Editing a minibinder against a Paracoccus DUF3461 family protein

The target, a DUF3461 family protein from Paracoccus (possibly one domain of it): MAMYPTLTEMGITSPGEISSYELFEDIGEEDVLRVRYRRKPGSLLPEIRVYRFRRIGVPAAQTGDKAATEISPKLSKAVVELDELLAAHGEVSSLAAQINDAMTAIEMEMARVRSLTRQIRETTGG

The starting binder, 89 residues long: GSKTTVVYRFAFSDPDDPSAPPILATFRATRRGGTLTIEARAEADDPAVEEALAELLRLYPAGMTDETLDRFLAKHHASAEVEEIDDDD

Structure prediction before any mutation:
């Protein structure tokens, strides 16, 4: 069962390595999705993959305006999946940061305990 | 309707002469309606690069995962830039 079926269809097999993305409209009625990866040390894989999606025309009769275009449905689904993926990464990253902060605080308190213990020994002369 | 093009731009290094300029190559795969068309071209004649591109021709239809690509790049002393163009009508 694929957690991110649209990303998988796009050939993305290492979603855990995705660190960010940018989406912008380019000249010529294309939307450009740039996906940035944080690769493992020693990897030769590119850090950025670029996906271009042609926009879909919407007949003016349906909009009541001049001819308009809209984002490709595949791109729209991919962005939803990327947002979900990065939100999950953020939750894990936030928890990891909290754990690291807690571990640092524990180490500092242990150092303080050792210091106080040393002070007692020095004061009592052993 | 649907058409997807993936372009790999490779730089193949000579492991026996790291200071030599790499040989550039383009591998373009277009999928339309279940039909896969591949164009591969190196900017210079080199038997090792031709062999690498021939190997990629065999690997690509079975599915190019990051793991497969990473192994290919390491085996052939190459780097790659990848761009995908999705044209849905």
């Amino acid at each position: 069962m694929a957690m991110y079926p649209t990303l998988t269809e796009m050939g993305i097999t290492s979603p855990g390595e995705i660190s960010s993305y940018e989406l912008f409209e380019d000249i010529g009625e294309e939307d450009v999705l740039r996906v940035r990866y944080r690769r493992k040390p020693g990897s030769l894989l590119p850090e950025i993959r670029v996906y271009r999606f042609r926009r879909i025309g919407v007949p003016a009769a349906q909009t009541g305006d001049k001819a308009a275009t809209e984002i490709s449905p595949k791109l729209s689904k991919a962005v939803v999946e990327l947002d979900e993926l990065l939100a999950a990464h953020g939750e894990v990253s936030s928890l990891a940061a909290q754990i690291n902060d807690a571990m640092t605080a524990i180490e500092m308190e242990m150092a303080r305990v050792r210091s106080l213990t040393r002070q007692i020994r020095e004061t009592t002369g052993g | 309707g649907s058409k997807t093009t993936v372009v790999y731009r490779f730089a193949f290094s000579d492991p026996d002469d790291p200071s030599a300029p790499p040989i550039l190559a383009t591998f373009r795969a277009t999928r339309r309606g279940g039909t896969l068309t591949i164009e591969a071209r190196a900017e210079a004649d080199d038997p090792a690069v031709e062999e690498a591109l021939a190997e990629l021709l065999r690997l690509y239809p079975a599915g190019m995962t990051d793991e497969t690509l990473d192994r290919f790049l390491a085996k052939h002393h190459a780097s790659a830039e990848v761009e995908e163009i999705d044209d849905d009508d």

All structures and binding effects described here are computed predictions, and none is measured.

The site has two parts. Target loops carrying Thr13, Ser14, Arg39, Ser43, Leu44 and Leu45, along with nearby Arg49, receive the binder's second helix. A target strand running through Val50, Tyr51, Arg52, Phe53 and Arg54 pairs with the binder's fourth strand, with target Lys74 close by.

Each mutant is made from, and compared with, the best design so far, called the parent sequence. Edited residues always belong to the binder.

1. Problem: Leu73, in the second helix, rests against target Leu44. What does Leu73Val do? Solution: The mutant scores below the parent sequence, and the model cannot place it reliably. Valine is shorter and less comfortable in a helix, so it may fail to reach the target leucine.

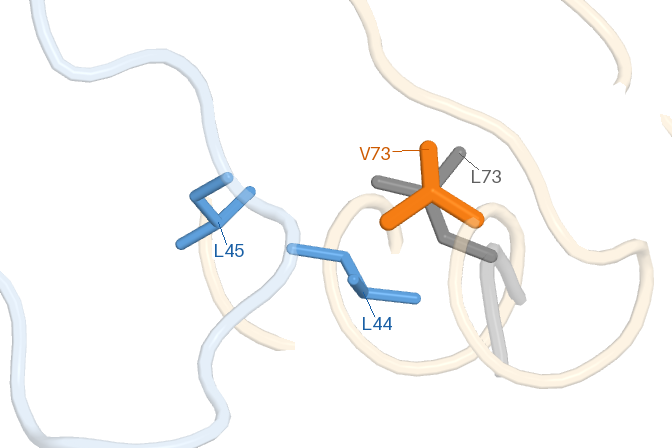
Leu73Val beside target Leu44 and Leu45, with the old side chain gray, the new one orange and target residues blue. Throughout, dashed lines are the polar contacts of just the one model drawn; only those that persist from model to model count as bonds in the text.

2. Problem: Asp70, on the same helix, hydrogen-bonds to target Ser43 and the Leu44 backbone and touches Leu45, while binder Leu73 meets target Leu44. How do Asp70Phe and Leu73Trp fare together? Solution: Computed binding goes down, and no dependable pose emerges. Phenylalanine cannot make the aspartate's hydrogen bonds, and two large rings may crowd the loop, though their effects cannot be separated.

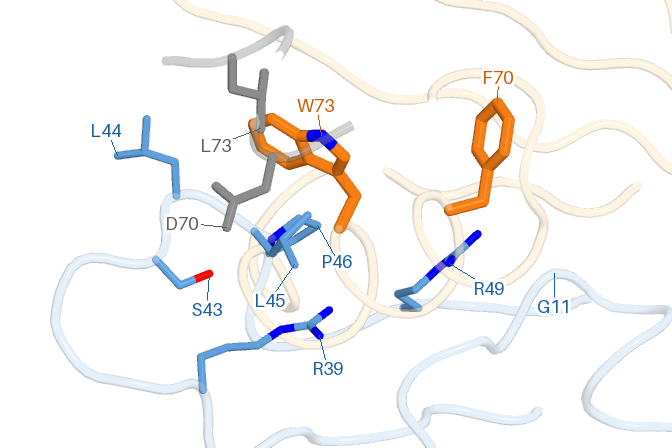
Asp70Phe and Leu73Trp overlaid on the parent pose, near target Ser43, Leu44 and Leu45.

3. Problem: Helix residue Asp66 forms salt bridges with target Arg39 and Arg49, hydrogen-bonds to Thr13 and Ser14, and touches Leu45. Strand residue Asp86 pairs with the backbone of target Arg52 and Arg54, touches Phe53 and forms a salt bridge with Lys74. What follows from Asp66Leu with Asp86Glu? Solution: By the model, this mutant is less likely to bind, and its placement is uncertain. Leucine offers the arginines no countercharge, while glutamate keeps its charge but holds it farther out. Either could matter.

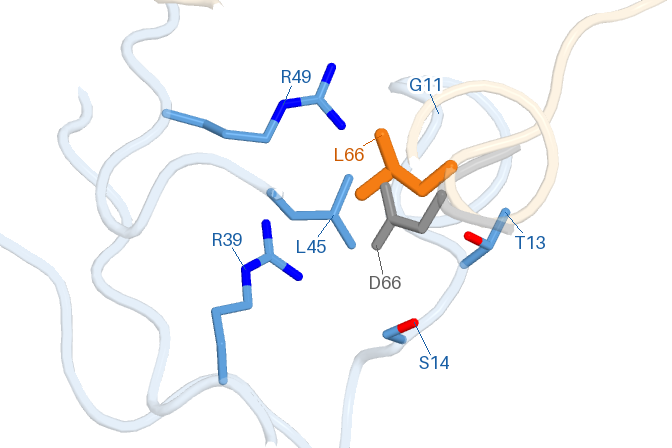
Asp66Leu overlaid on the parent pose, among target Thr13, Ser14, Arg39 and Arg49.

4. Problem: Glu84 pairs with the backbone of target Val50 and Arg52 and lies against Tyr51. What if Glu84Val accompanies Asp66Gly, at the position facing target Arg39 and Arg49? Solution: The pair scores below the parent sequence, with no trustworthy contacts to inspect. Glycine removes the charge and tends to loosen helices, making it the likelier cause, since valine generally suits strands.

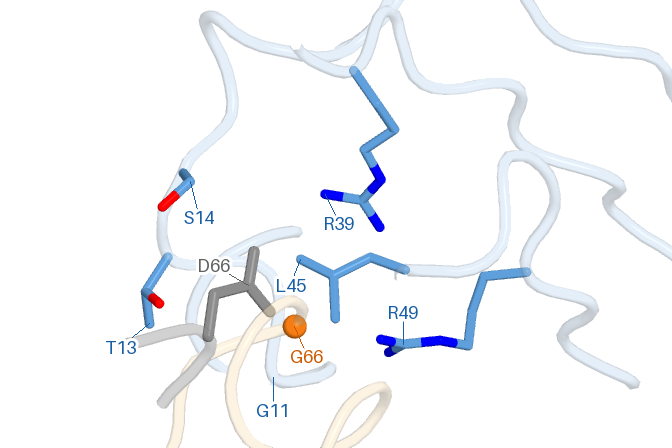
Asp66Gly with target Thr13, Ser14, Arg39 and Arg49.

5. Problem: In the fourth strand, Ala78 grazes target Leu44 and Ile85 leans on target Arg52. What comes of Ala78Gln plus Ile85Val? Solution: Predicted binding goes down, and the model settles on no clear arrangement. Valine may cover less of the arginine, or glutamine may fit poorly beside the leucine.

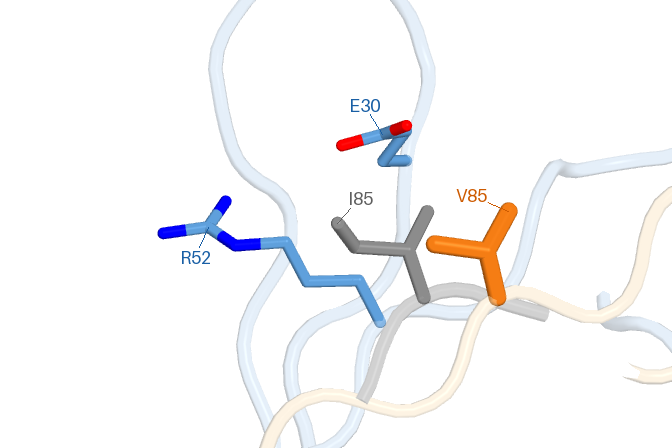
Ile85Val near target Glu30 and Arg52.

6. Problem: Asp70 hydrogen-bonds to the target loop at Ser43 and Leu44. How does Asp70Lys fare alone? Solution: The mutant is less likely to bind, by the model, and its position is unresolved. A carboxylate can accept hydrogen bonds from a hydroxyl and a backbone amide, whereas lysine cannot, which probably leaves this loop without a partner.

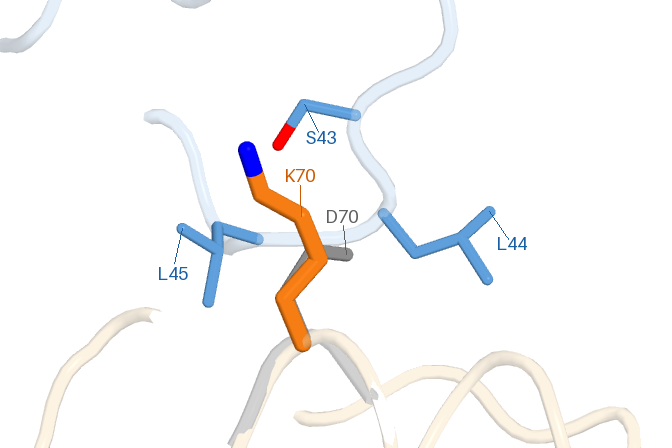
Asp70Lys overlaid on the parent pose, beside target Ser43, Leu44 and Leu45.

7. Problem: Ile85 contacts target Arg52, and the terminal Asp89 has no lasting partner. What happens with Ile85Tyr and Asp89Asn? Solution: Computed binding goes up sharply, and this mutant becomes the parent sequence. Tyr85 still lies against target Arg52, while Asn89 just brushes target Arg54. An aromatic ring can stack on arginine's flat, charged end, a plausible source of the gain, although the two edits share the credit.

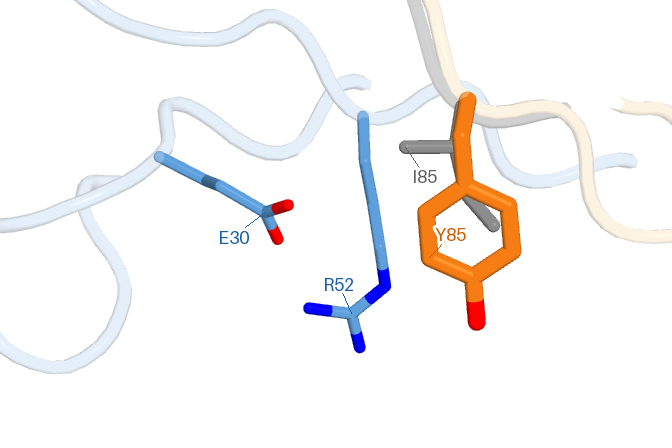
Ile85Tyr with target Glu30 and Arg52.

8. Problem: His76, in the second helix, makes no sustained target contact, and Asn89 skims target Arg54. What is the effect of His76Tyr with Asn89Asp? Solution: The mutant scores below the parent sequence. Neither new residue holds on to the target. Losing so faint a contact explains little, and either edit could be responsible.

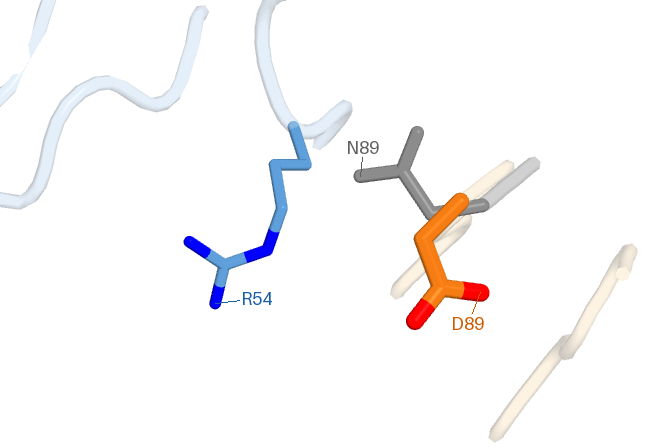
Asn89Asp near target Arg54.

9. Problem: Tyr85 lies against target Arg52. What does a different ring, Tyr85Trp, do there? Solution: The modelled interface deteriorates greatly. Tryptophan still touches Arg52, but binder Val82 loses a backbone hydrogen bond to target Val50. The bulkier ring may push the paired strands out of alignment.

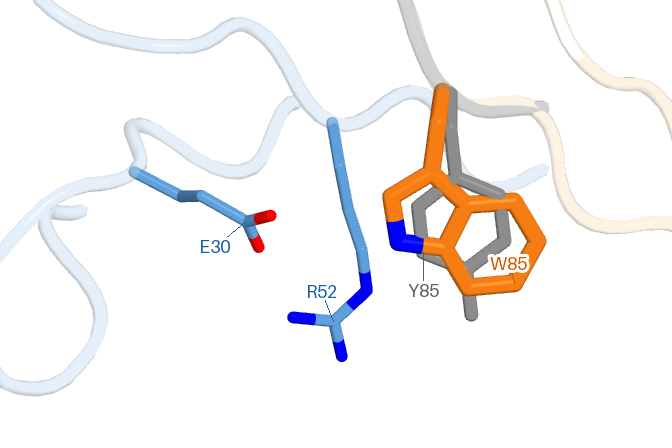
Tyr85Trp with target Glu30 and Arg52.

10. Problem: Glu84 makes backbone hydrogen bonds to target Val50 and Arg52 and touches Tyr51. How does Glu84Thr compare? Solution: It scores above the parent sequence and is carried forward. Threonine keeps the same contacts, so these do not explain the gain. Its branched side chain favors an extended backbone and may steady the strand for pairing.

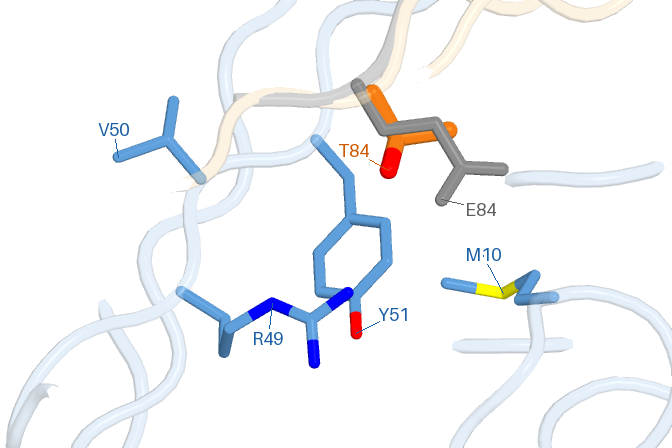
Glu84Thr beside target Met10, Arg49, Val50 and Tyr51.

11. Problem: Leu73 meets target Leu44, and Asp88, in the tail, lightly touches target Ser72 and Lys74. What about Leu73Arg with Asp88Glu? Solution: Computed binding goes down steeply, leaving no credible pose. A charge placed against a hydrophobic patch seems more disruptive than a longer acid in the tail, but neither edit is tested alone.

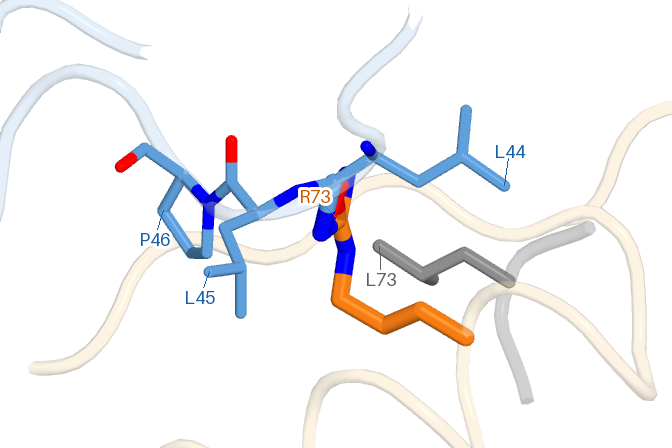
Leu73Arg near target Leu44, Leu45 and Pro46.

12. Problem: Helix residue Ala74 scarcely reaches target Leu44, while strand residue Glu83 touches target Val50 and forms a salt bridge with Arg52. What do Ala74Trp and Glu83Gln bring? Solution: Predicted binding is about level, and the parent sequence stays. Trp74 rests on target Leu44 and hydrogen-bonds to the Gly42 backbone. Gln83 keeps the Val50 contact and trades the salt bridge for a hydrogen bond, while binder Val82 loses contact with target Arg49. Gains and losses may cancel.

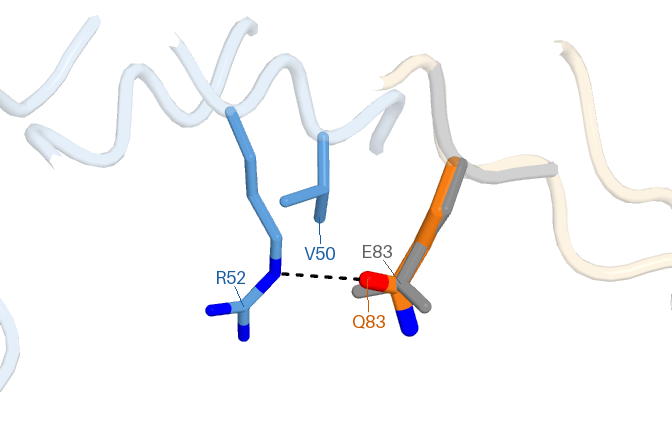
Glu83Gln with target Val50 and Arg52.

13. Problem: Asp66 engages target Thr13, Ser14, Arg39, Leu45 and Arg49, and Glu83 engages target Val50 and Arg52. Where do Asp66Glu and Glu83Tyr lead? Solution: The modelled interface deteriorates. Glu66 keeps the salt bridges and hydrogen-bonds to Thr13 and Ser14 but leaves Leu45, and Tyr83 retains only Val50. Binder Thr65 and Val82 also lose their packing against target Thr13 and Arg49, respectively. The longer acid may displace the helix, or the missing salt bridge to Arg52 may be the cost.

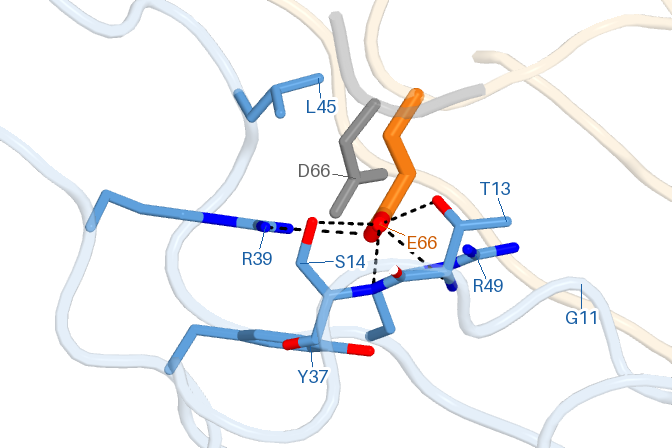
Asp66Glu among target Thr13, Ser14, Arg39, Leu45 and Arg49.

14. Problem: Thr65, just before the second helix, sits against target Thr13, and strand residue Ala80 grazes target Pro46. How do Thr65His and Ala80Trp perform? Solution: By the model, the mutant is far less likely to bind, and it cannot be positioned with confidence. Both edits add bulk where there may be little room.

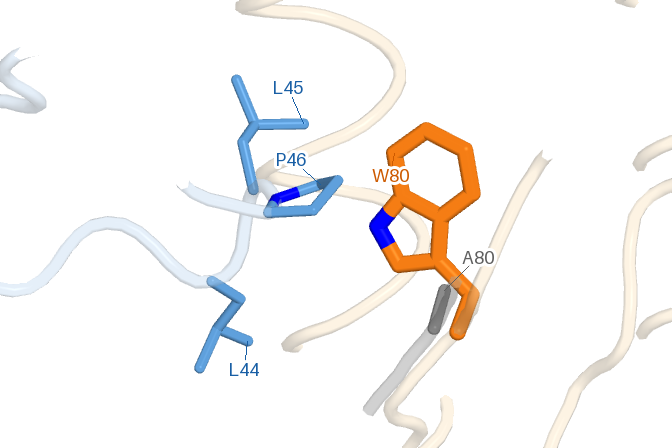
Ala80Trp near target Leu44, Leu45 and Pro46.

15. Problem: Glu55, in the first helix, has no regular contact with the target. What does Glu55Asp do? Solution: The mutant scores about the same and is not kept. Aspartate likewise stays clear of the target, so shortening this acid probably goes unnoticed at the interface.

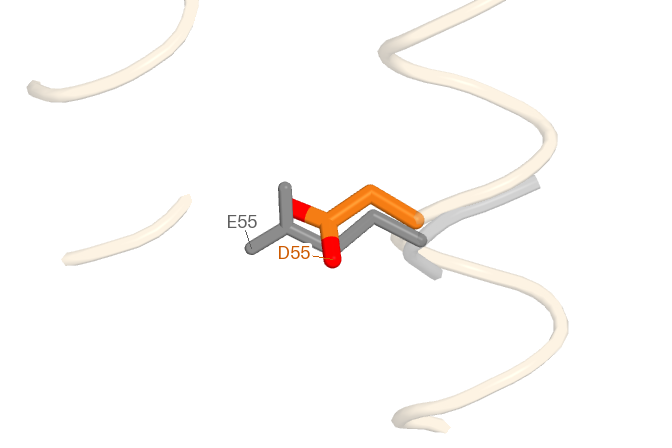
Glu55Asp, with no target residue close enough to draw.

16. Problem: Leu73 rests on target Leu44. What happens with Leu73Met? Solution: Computed binding is essentially unchanged, and leucine stays. Methionine reaches both Leu44 and Leu45 of the target. A flexible hydrophobic chain of roughly leucine's size appears to serve where the shorter valine does not.

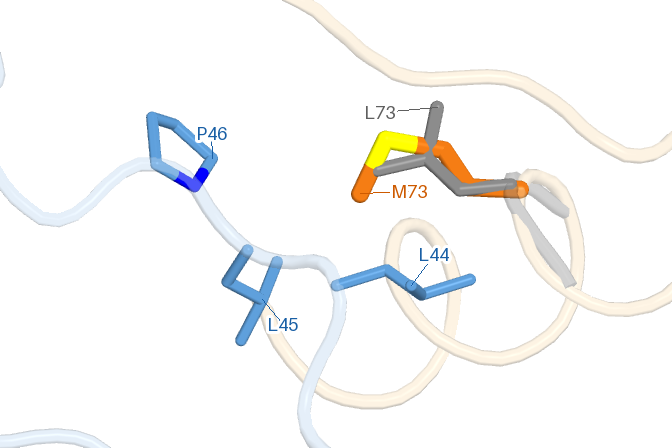
Leu73Met beside target Leu44, Leu45 and Pro46.

17. Problem: Val82 touches target Arg49 and pairs with the Val50 backbone, while Glu83 contacts target Val50 and Arg52. What results from Val82Arg with Glu83Trp? Solution: The mutant scores far below the parent sequence, without a reliable bound structure. The edits put a positive charge near Arg49 and remove a negative one from beside Arg52, so repulsion and bulk may together upset the strand pairing.

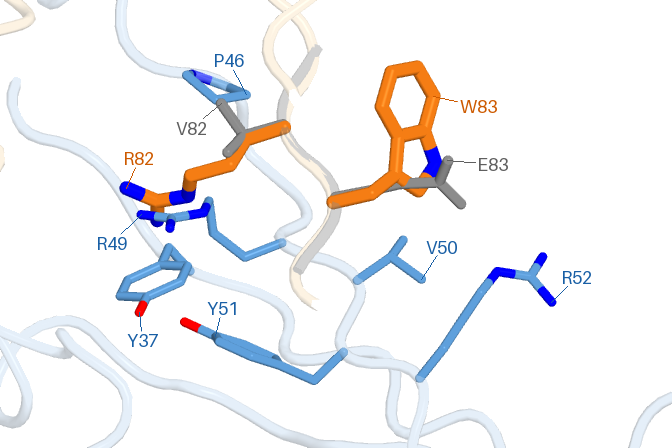
Val82Arg and Glu83Trp overlaid on the parent pose, along target Arg49, Val50, Tyr51 and Arg52.

18. Problem: Tyr85 lies against the positively charged target Arg52. How does an acid, Tyr85Asp, compare? Solution: Predicted binding goes down. Asp85 touches the arginine without forming a salt bridge, and binder Val82 slips off target Arg49. A well-fitting surface seems to count for more here than opposite charge.

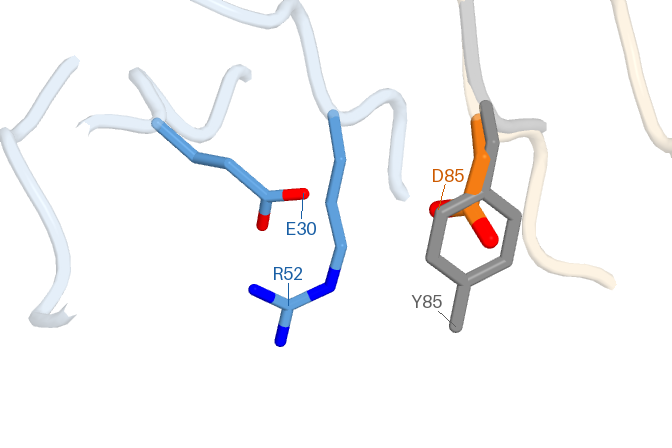
Tyr85Asp with target Glu30 and Arg52.

19. Problem: Leu56, in the first helix, makes no persistent target contact. What is the effect of Leu56Ala? Solution: The model rates the two designs about equally, and the parent sequence stands. Alanine finds no target partner either, which suggests this position has little bearing on the interface.

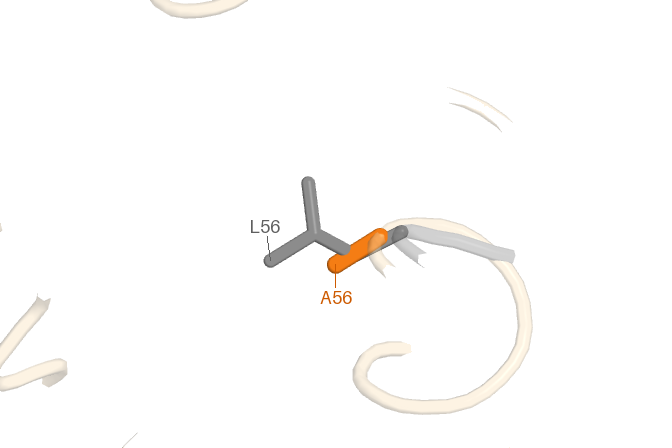
Leu56Ala, with no target residue near enough to show.

The best design overall comes from mutant 10. It carries Glu84Thr, Ile85Tyr and Asp89Asn, scores far above the start, and has a confidently predicted interface.

Its sequence: GSKTTVVYRFAFSDPDDPSAPPILATFRATRRGGTLTIEARAEADDPAVEEALAELLRLYPAGMTDETLDRFLAKHHASAEVETYDDDN

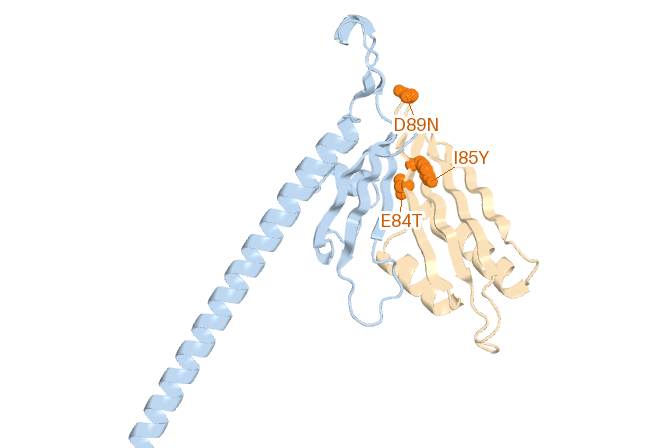
The whole final complex, with the target pale blue, the binder pale orange and side chains that differ from the start as orange spheres.

What does this target want from a binder? On the second helix, the predictions favor short acids beside hydrophobic side chains of moderate size. Asp66 pairs with target Arg39 and Arg49, and Asp70 hydrogen-bonds to the target loop at Ser43 and Leu44. Leu69 covers target Leu45, and leucine or methionine at position 73 covers target Leu44. Just ahead of the helix, Thr65 rests on target Thr13.

Along the fourth strand, they favor backbone pairing through binder positions 82, 84 and 86, with valine, threonine and aspartate there. Threonine's advantage over glutamate at 84 is the one gain traced to a single edit. Tyrosine at 85 suits target Arg52 better than tryptophan or aspartate does, and the acids Glu83, Asp86 and Asp87 meet target Arg52, Lys74 and Arg54, respectively.

The predictions argue against lysine at binder position 70 and valine at 73. Less certainly, because those edits come in pairs, they discourage replacing Asp66, putting arginine at 73 or 82, and adding bulk at 65 and 80. Several lower-scoring mutants keep a contact at the edited position while losing one at Val82, so an edit is best judged across the whole modelled interface.